# Fitting a minibinder to Streptomyces recombination endonuclease VII

This site on Streptomyces recombination endonuclease VII poses a mixed chemical problem. Its strands expose methionine, cysteine and threonine, while the neighbouring loops carry arginines, an aspartate, a leucine and a tyrosine. A binder has to cover nonpolar surface among charged groups that are costly to pull out of water.

Target sequence: MPQHERLGGRPCSHARYRLSCADFDELMHQAEHRCQLCQRTAAETRHGHLVVDHDFRVGNWAVRGVLCSTCNGKIERADLEDPACAAYLGDPWYRRMLATRGLDQELAEPPLGATVCAGRRMWHRTERGWSALDRYRGSSMTWTQIYHRYGPHNITITA

Starting binder, 64 residues in four helices: MKETYKEFVDFFRKVLVNQLGYTEEEVRKMVEAGIFEKMYQEAEDNPLTPKEEEEREKLRRELQ

A model of the two together, with the target as the first chain:
Amino acid sequence: MPQHERLGGRPCSHARYRLSCADFDELMHQAEHRCQLCQRTAAETRHGHLVVDHDFRVGNWAVRGVLCSTCNGKIERADLEDPACAAYLGDPWYRRMLATRGLDQELAEPPLGATVCAGRRMWHRTERGWSALDRYRGSSMTWTQIYHRYGPHNITITA
Amino acid sequence: MKETYKEFVDFFRKVLVNQLGYTEEEVRKMVEAGIFEKMYQEAEDNPLTPKEEEEREKLRRELQ
Repeated sequence: MPQHERLGGRPCSHARYRLSCADFDELMHQAEHRCQLCQRTAAETRHGHLVVDHDFRVGNWAVRGVLCSTCNGKIERADLEDPACAAYLGDPWYRRMLATRGLDQELAEPPLGATVCAGRRMWHRTERGWSALDRYRGSSMTWTQIYHRYGPHNITITA
Repeated sequence: MKETYKEFVDFFRKVLVNQLGYTEEEVRKMVEAGIFEKMYQEAEDNPLTPKEEEEREKLRRELQ
């Protein structure tokens, strides 16, 4: 079984990729609990575990699939001549997830003065960018930074 | 989590009303839409750092 642990009240490790427990279970089920490139189970891998792979250029939430550490390193080098790597990269989990939820179009930046909820925070757009309403003089973020951090599935535009 | 849901909502209600010009009715509609319930659940999965807790407490005192 992949990591799905809440020790001492801590959040599950997959939360860093904005995966709910249900999403993580579905991700692992779709991967048949194996590395999606080499097909080894966690026990069959060199390091005894599988990792969640994501596309950091798209966002912290942009999960592609589940890999062993060795194959995760291979993907990071972008070996596009390997047909298995190309197939894996061409059909990432996050794209399927967004399509299933009707969120496959990019969420446009709300207008000046708007408020959105993303994560545990409420964000307000001023001329300087987006500021969290629960931070004392926090730095402003761009819409690109908010989108990268949370993804369209974790942003709610408030009326 | 030490902050109750009511305290969590009251914090954002005060900011929205006092600083952003929202009406109490607009905030009530946000409560009814489940917006704050979703945020509160996210807070359990993404706890604040100690620095962020200090910032939030400072702002809370200024809203009193």

All structures and effects here are computed rather than measured, with each predicted complex judged at its interface. Each mutant is made from, and compared with, the best design so far, called the parent. Mutations are always in the binder.

## 1. F11W, F12I, V15T, E55M

In helix 1, F11 rests on target D134, V15 on target L133, and F12 on both plus target M122. In helix 4, E55 pairs with target R135 and touches target Y136.

The mutant is predicted to behave as a severely compromised binder. It has no reliable pose. Reshaping three neighbouring hydrophobic residues plausibly spoils the fit of helix 1, but no single mutation can be blamed.

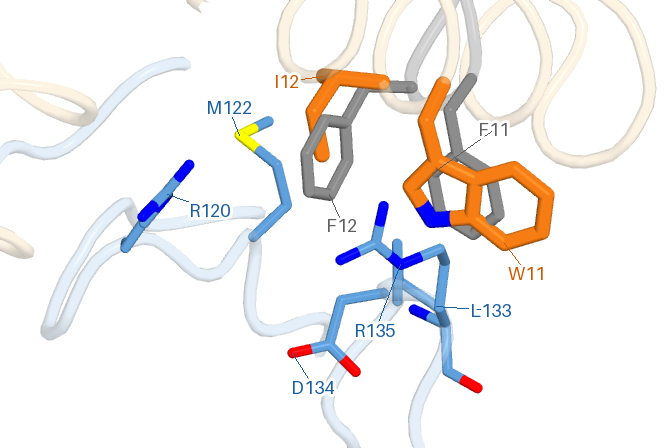
F12I and F11W near target M122, L133 and D134, with old side chains gray, new ones orange and target residues blue. These views use one predicted model apiece and draw its polar contacts as dashes; some don't hold up in repeat predictions, and the text doesn't count them.

## 2. L16F, I35V, E55A, K58R

Binder L16 lies against target M122, and I35 against target C117 and T158. E55 and K58 both touch target Y136, with E55 also bridging to target R135.

What these mutations do, basically, is sharply reduce predicted binding. The binder cannot be placed with confidence. A rigid phenyl ring at 16 may crowd target M122, though the other changes could contribute.

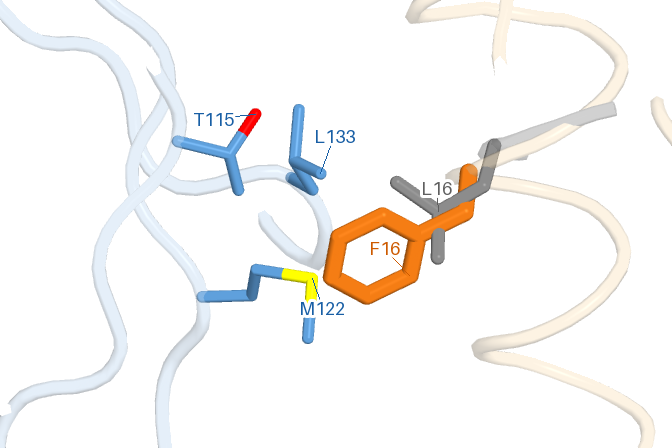
L16F overlaid on the parent's pose, with target T115, M122 and L133.

## 3. F12L, Y22M, E55A, K58Q

Binder F12 spans target M122, L133 and D134, and Y22 hydrogen-bonds to target T115. E55 and K58 sit against the target loop carrying Y136.

For predicted binding, the result is a large loss relative to the parent. No dependable pose emerges. Leucine lacks phenylalanine's broad face and methionine lacks tyrosine's hydroxyl, so both packing and hydrogen bonding may suffer.

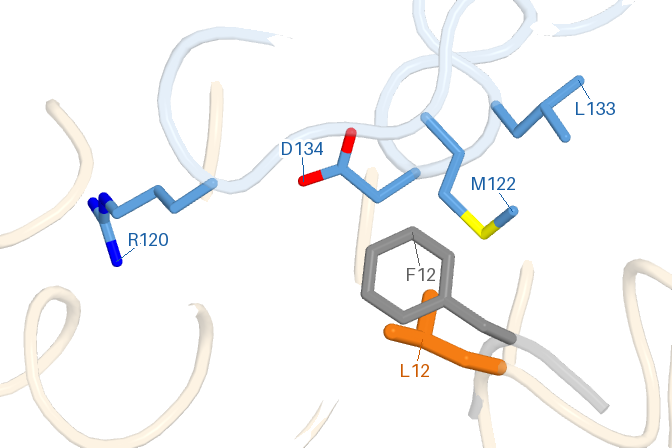
F12L beside target R120, M122, L133 and D134.

## 4. Y22R

Binder Y22, in the loop after helix 1, makes a hydrogen bond to target T115.

So, Y22R versus the parent: the mutant is predicted to bind tighter, and it becomes the new parent. R22 hydrogen-bonds to the backbone of target G113 instead. Binder M39 gains contact with target R120, while binder M30 leaves target M122. Arginine's long, flexible side chain probably helps by bringing a good hydrogen-bond donor to a backbone carbonyl.

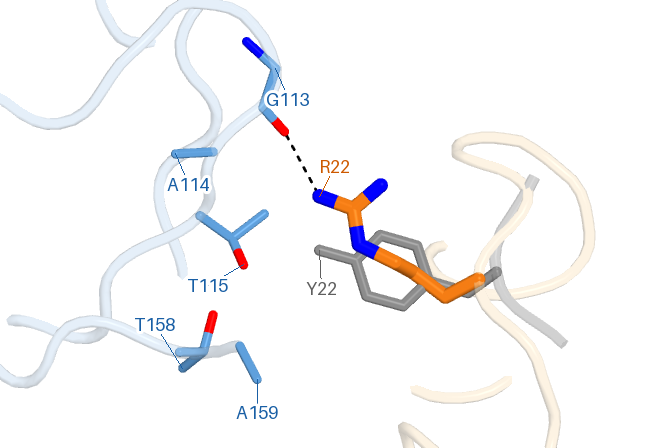
Y22R with target G113, A114 and T115.

## 5. R56Y

In helix 4, R56 forms a salt bridge with target D134, although it also lies near the like charge of target R120.

Introducing R56Y greatly lowers predicted affinity. The pose shifts, leaving Y56 just grazing target N60, Q145, H148 and R149, and binder M39, E42 and N46 all lose hold of target R120. A neutral ring apparently cannot replace a flexible cation beside the aspartate.

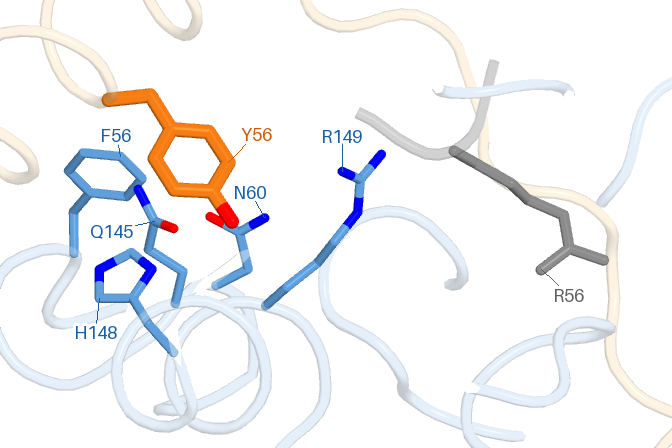
R56Y, with the parent overlaid on the mutant's pose, near target N60, Q145, H148 and R149.

## 6. E52R

Binder E52, also in helix 4, forms a salt bridge with target R121.

E52R behaves in the prediction as a binder equivalent to the parent, and is not kept. R52 sits near the positive target R135, which loses its bridge to binder E55. Meanwhile, binder E44 gains a backbone hydrogen bond to target R6, and binder K58 takes over from E62 in hydrogen bonding to target Y136. The lost bridges may be worth little in water, or the new contacts may offset them.

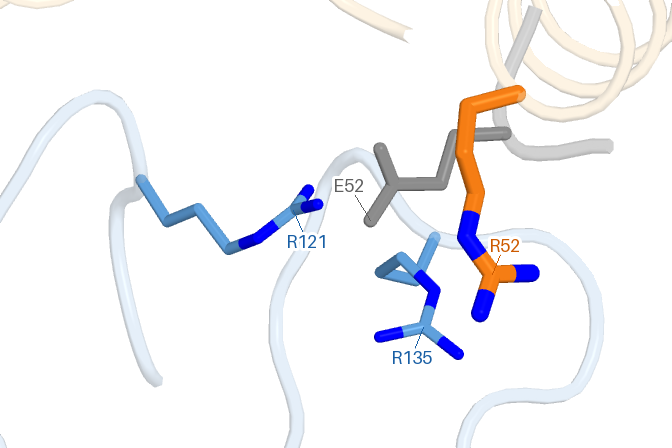
E52R with target R121 and R135.

## 7. I35T, K38R, D45H, E52K

In helix 3, I35 covers target C117 and T158, K38 brushes target H153 and N154, and D45 pairs with target R6. Binder E52 pairs with target R121.

What this set does is leave predicted binding about as it was, so the parent stays. T35 retains target C117, R38 skims target T156, and H45 rests on target C12. K52 lies against target R135 despite the like charge. The salt bridges from 45 and 52 therefore look dispensable.

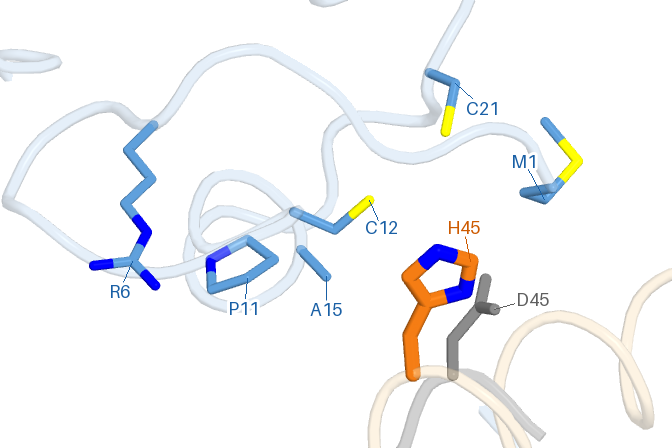
D45H near target R6, P11 and C12.

## 8. Q41D

Binder Q41, in helix 3, makes only glancing contact with target R6.

When binding is computed, the result is a large loss relative to the parent. D41 has no stable partner. Packing disappears between binder F12, I35 and M39 and target L133, C117 and R120 respectively, although binder M30 and K38 gain contacts. The local contacts do not explain so large an effect. Aspartate is a poor helix former, so it may disturb helix 3.

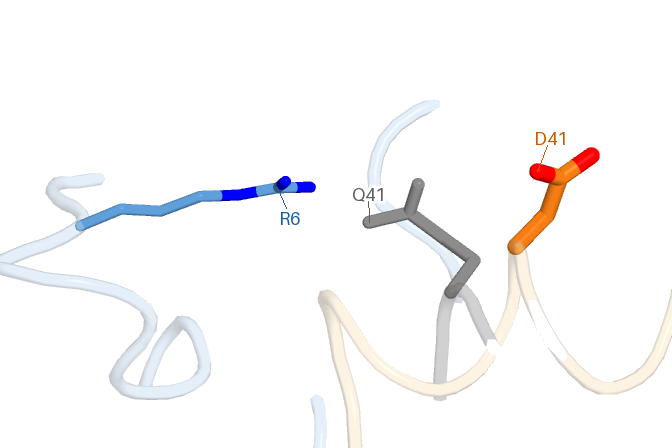
Q41D with target R6.

## 9. L16Q, E44K, E52D, E55A

Binder L16 nestles against target M122 and L133, while E44 has no consistent partner. E52 and E55 pair with target R121 and R135, respectively.

So, this mutant versus the parent: it is predicted to bind far more weakly. Its placement is uncertain. Putting a polar amide against methionine and leucine is a plausible cause, although L16Q is not tested alone.

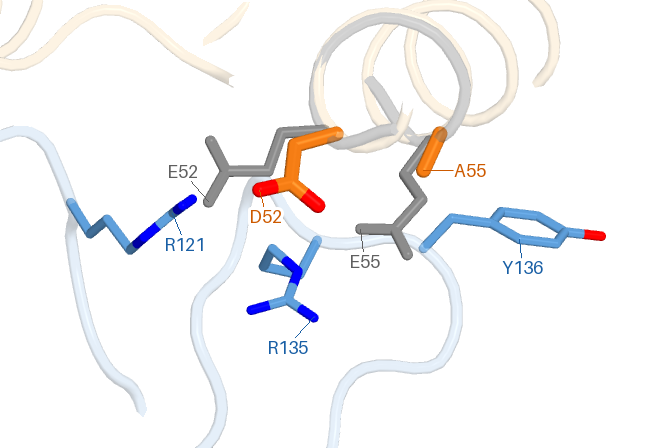
E52D and E55A overlaid on the parent's pose, with target R121, R135 and Y136.

## 10. F12W, D45F, E55D, R56E

Binder F12 sits on target M122, L133 and D134. D45, E55 and R56 form salt bridges with target R6, R135 and D134, respectively.

Introducing these mutations lowers computed affinity steeply. W12 keeps the old contacts and adds target R121, F45 reaches target A15, R18 and S20, and D55 keeps its bridge. However, E56 puts a negative charge against target D134, while binder I35 and E42 lose packing. Charge repulsion is a likely contributor, and tryptophan's bulk may be another.

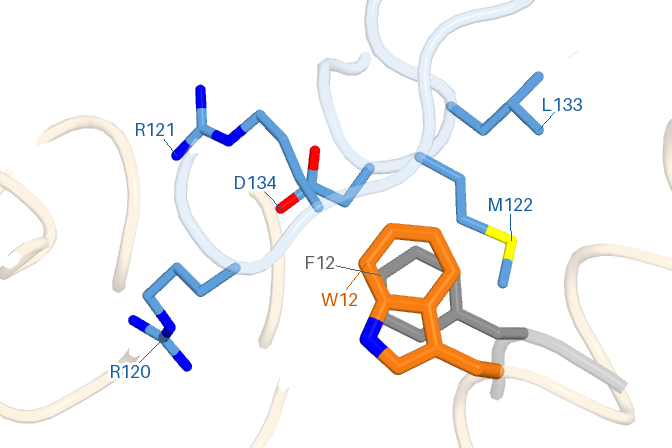
F12W among target R121, M122, L133 and D134.

## 11. K58E

Binder K58 leans on the ring of target Y136.

K58E behaves as a binder equivalent to the parent in predicted strength, so the parent is unchanged. E58 makes no persistent target contact, and binder E52 gains a bridge to target R135. Position 58 seems peripheral enough to accept either charge.

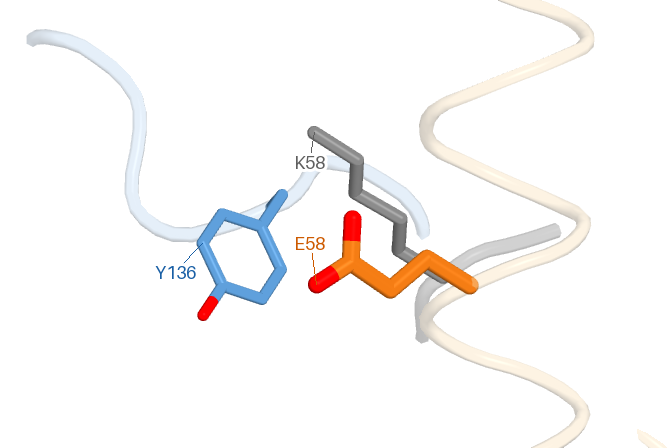
K58E with target Y136.

## 12. I35L

Binder I35 lies across the target strands at C117 and T158.

What I35L does, basically, is leave modelled binding where it was, and it is not carried forward. L35 holds both contacts and adds target T156. The two isomers probably bury similar nonpolar surface, so touching another residue need not bring a benefit.

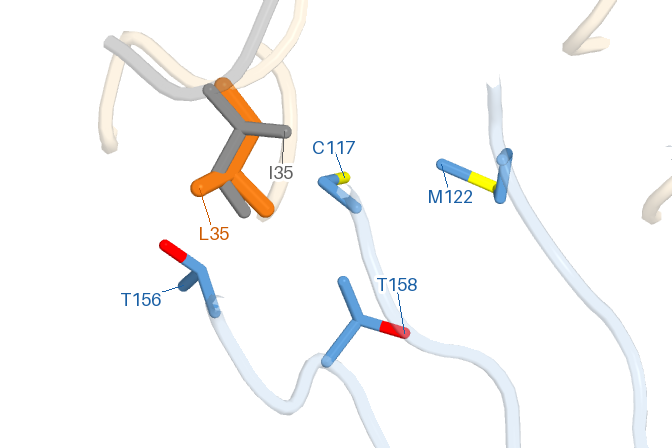
I35L with target C117, T156 and T158.

## 13. D45A, R56K, K58E, L59V

Binder D45 pairs with target R6, and R56 with target D134. K58 touches target Y136, while L59 lies along target D134, R135 and Y136.

For predicted binding, the result is a gain, and all four mutations pass into the new parent alongside Y22R. A45 gives up its contact, while E58 and V59 preserve their predecessors' packing. K56, still near target R120, trades the salt bridge for packing and a backbone-to-backbone hydrogen bond with target D134. Binder E55 gains a similar backbone bond with target Y136 and moves its packing to target R135.

Helix 4 may now sit more snugly against this loop, and alanine may stabilize helix 3. K58E alone made no clear difference, and the gain cannot be assigned to any one mutation.

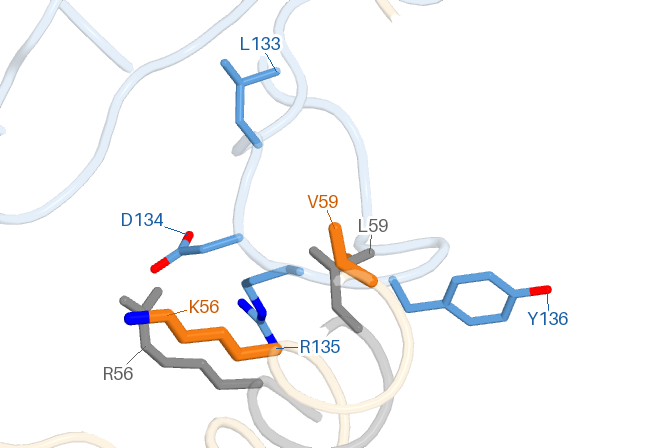
L59V and R56K beside target D134, R135 and Y136.

## 14. K56V

Binder K56 presses against target D134, with a hydrogen bond joining their backbones.

So, K56V versus the parent: the mutant is expected to bind far more weakly. No trustworthy pose is found. Valine is short, uncharged and less suited to a helix. Taken with the tyrosine and glutamate mutants, this suggests that position 56 needs a long, positive side chain, even without a direct salt bridge.

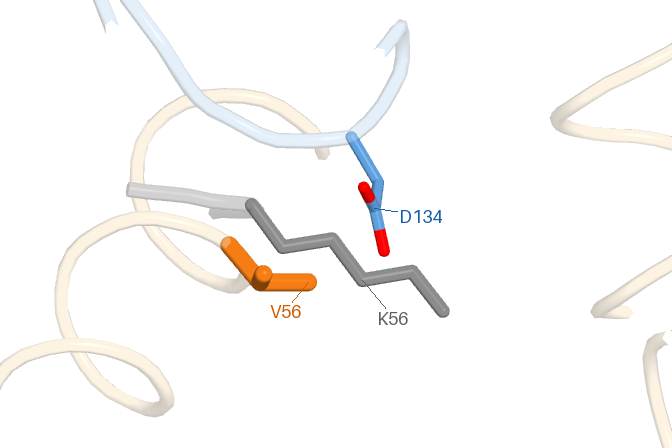
K56V overlaid on the parent's pose, with target D134.

## 15. E55L

Binder E55 lies along target R135, pairs with its charge, and shares a backbone hydrogen bond with target Y136.

Introducing E55L keeps predicted affinity about the same, and the parent is retained. L55 loses the salt bridge but preserves the packing and backbone bond. Arginine has a nonpolar stem, which probably makes leucine an acceptable neighbour.

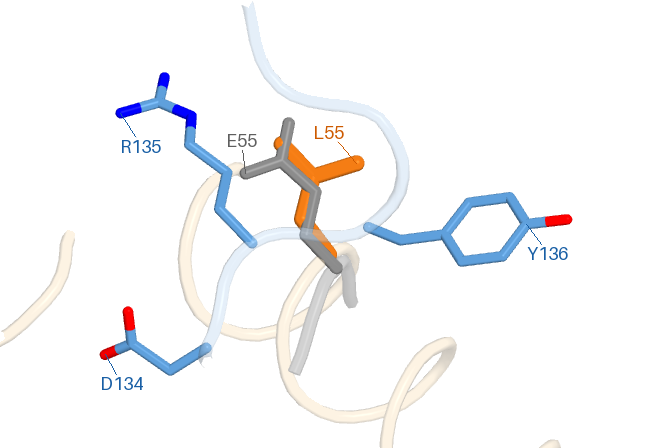
E55L with target D134, R135 and Y136.

## 16. E58L

In this parent, binder E58 rests against target Y136.

E58L is modelled as a binder on par with the parent and is not adopted. L58 still touches the ring, while binder E55 exchanges its backbone bond to target Y136 for packing. Extra hydrophobicity seems to buy little here, perhaps because the contact stays partly exposed.

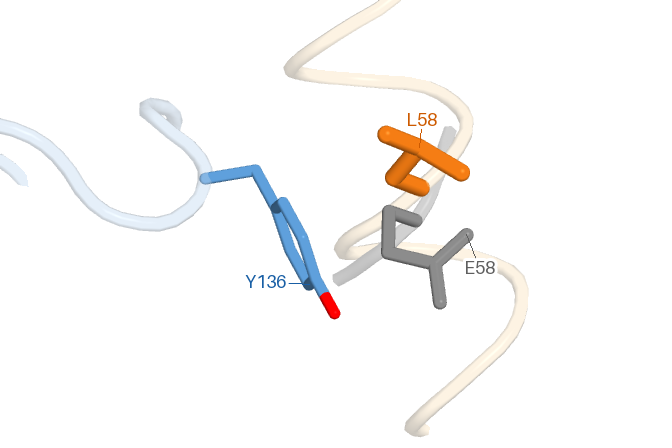
E58L with target Y136.

## 17. E55D

Binder E55 meets target R135 through both charge and packing, and target Y136 through the backbone.

What E55D does is leave expected binding essentially unchanged, so glutamate stays. D55 keeps the salt bridge and touches target Y136, but lacks the backbone bond. Since leucine dispenses with the bridge and aspartate with the backbone bond, neither interaction appears essential by itself.

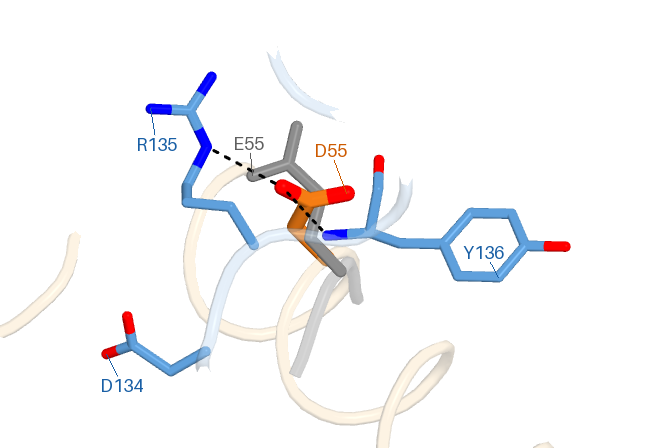
E55D with target D134, R135 and Y136.

## 18. L20D, E42S, L48D, E62D

Binder L20 covers target H124 and L133. E42 lies on target G119 and R120, L48 on target R120, and E62 on target Y136.

Computed binding shows a heavy loss relative to the parent. The mutant has no well-defined pose. Burying a carboxylate against target L133 would be costly, which makes L20D a suspect, but the shorter side chains around target R120 could also matter.

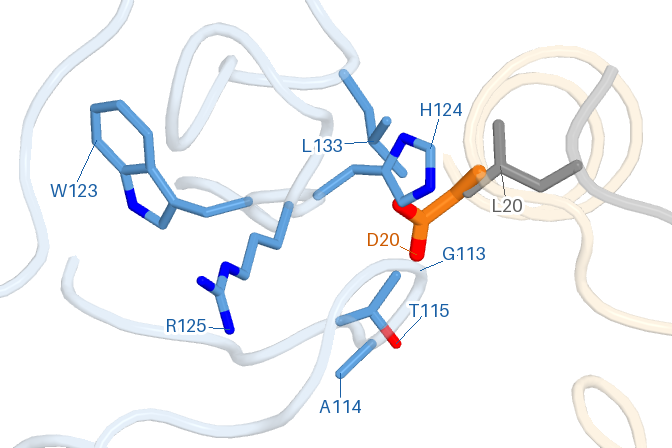
L20D overlaid on the parent's pose, near target T115, H124 and L133.

## 19. F12Y, L20F, E42S, E52L

Binder F12 contacts target M122, L133 and D134, and L20 contacts target H124 and L133. E42 rests on target G119 and R120, while E52 pairs with target R121.

So, this mutant versus the parent: its predicted binding is much weaker. Y12 hydrogen-bonds to the target backbone at R120 and M122 and still touches the methionine, but leaves target L133 and D134. F20 and S42 keep their partners, and L52 moves to target R135. Despite new contacts around target R120, binder R22 and I35 lose target G113 and C117, respectively. The hydroxyl may pull the ring out of its seat, though the accompanying mutations leave that uncertain.

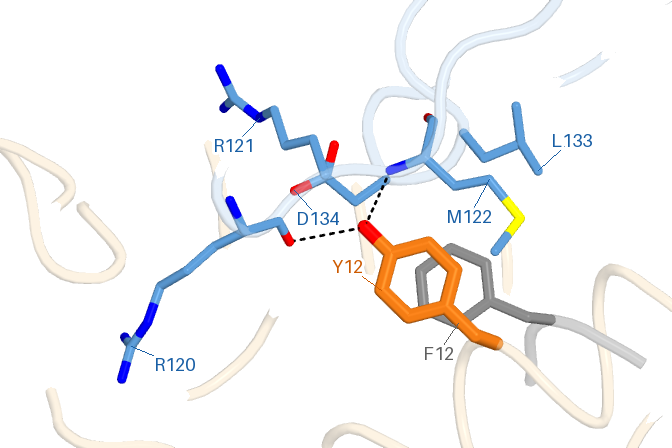
F12Y with target R120, M122, L133 and D134.

## The final design and what the target wants

The best design is mutant 13, carrying Y22R, D45A, R56K, K58E and L59V. It is predicted to bind far better than the starting design, and its interface is modelled with confidence.

Final sequence: MKETYKEFVDFFRKVLVNQLGRTEEEVRKMVEAGIFEKMYQEAEANPLTPKEEEEKEEVRRELQ

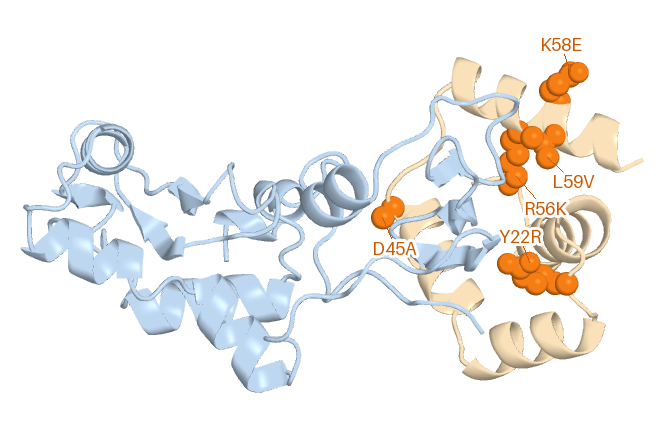
The whole final complex, with the target pale blue, the binder pale orange and side chains that differ from the start as orange spheres.

The predictions favor a hydrophobic face over target C117, M122 and L133, supplied by binder F12, V15, L16, L20, I35, F36 and M39. Phenylalanine at 12 and leucine at 16 and 20 are the safest choices. Every mutant that changes them fares much worse, though always with other mutations present. Position 35 also accepts leucine and, in one combination, threonine. Binder E42, A43, N46 and L48 extend the interface around target R120.

Single mutations give the clearest guidance. They favor arginine at 22, reaching the backbone of target G113, and a long cation at 56 beside target D134. The lysine there comes with A45, E58 and V59, which are supported only as a set. Positions 52, 55 and 58 are permissive, so matching every target arginine with an acid appears unnecessary.

The predictions argue against tyrosine or valine at 56 and aspartate at 41, even though position 41 hardly meets the target. More tentatively, they disfavor an acid at 56 and polar or bulkier replacements along the hydrophobic face of helix 1.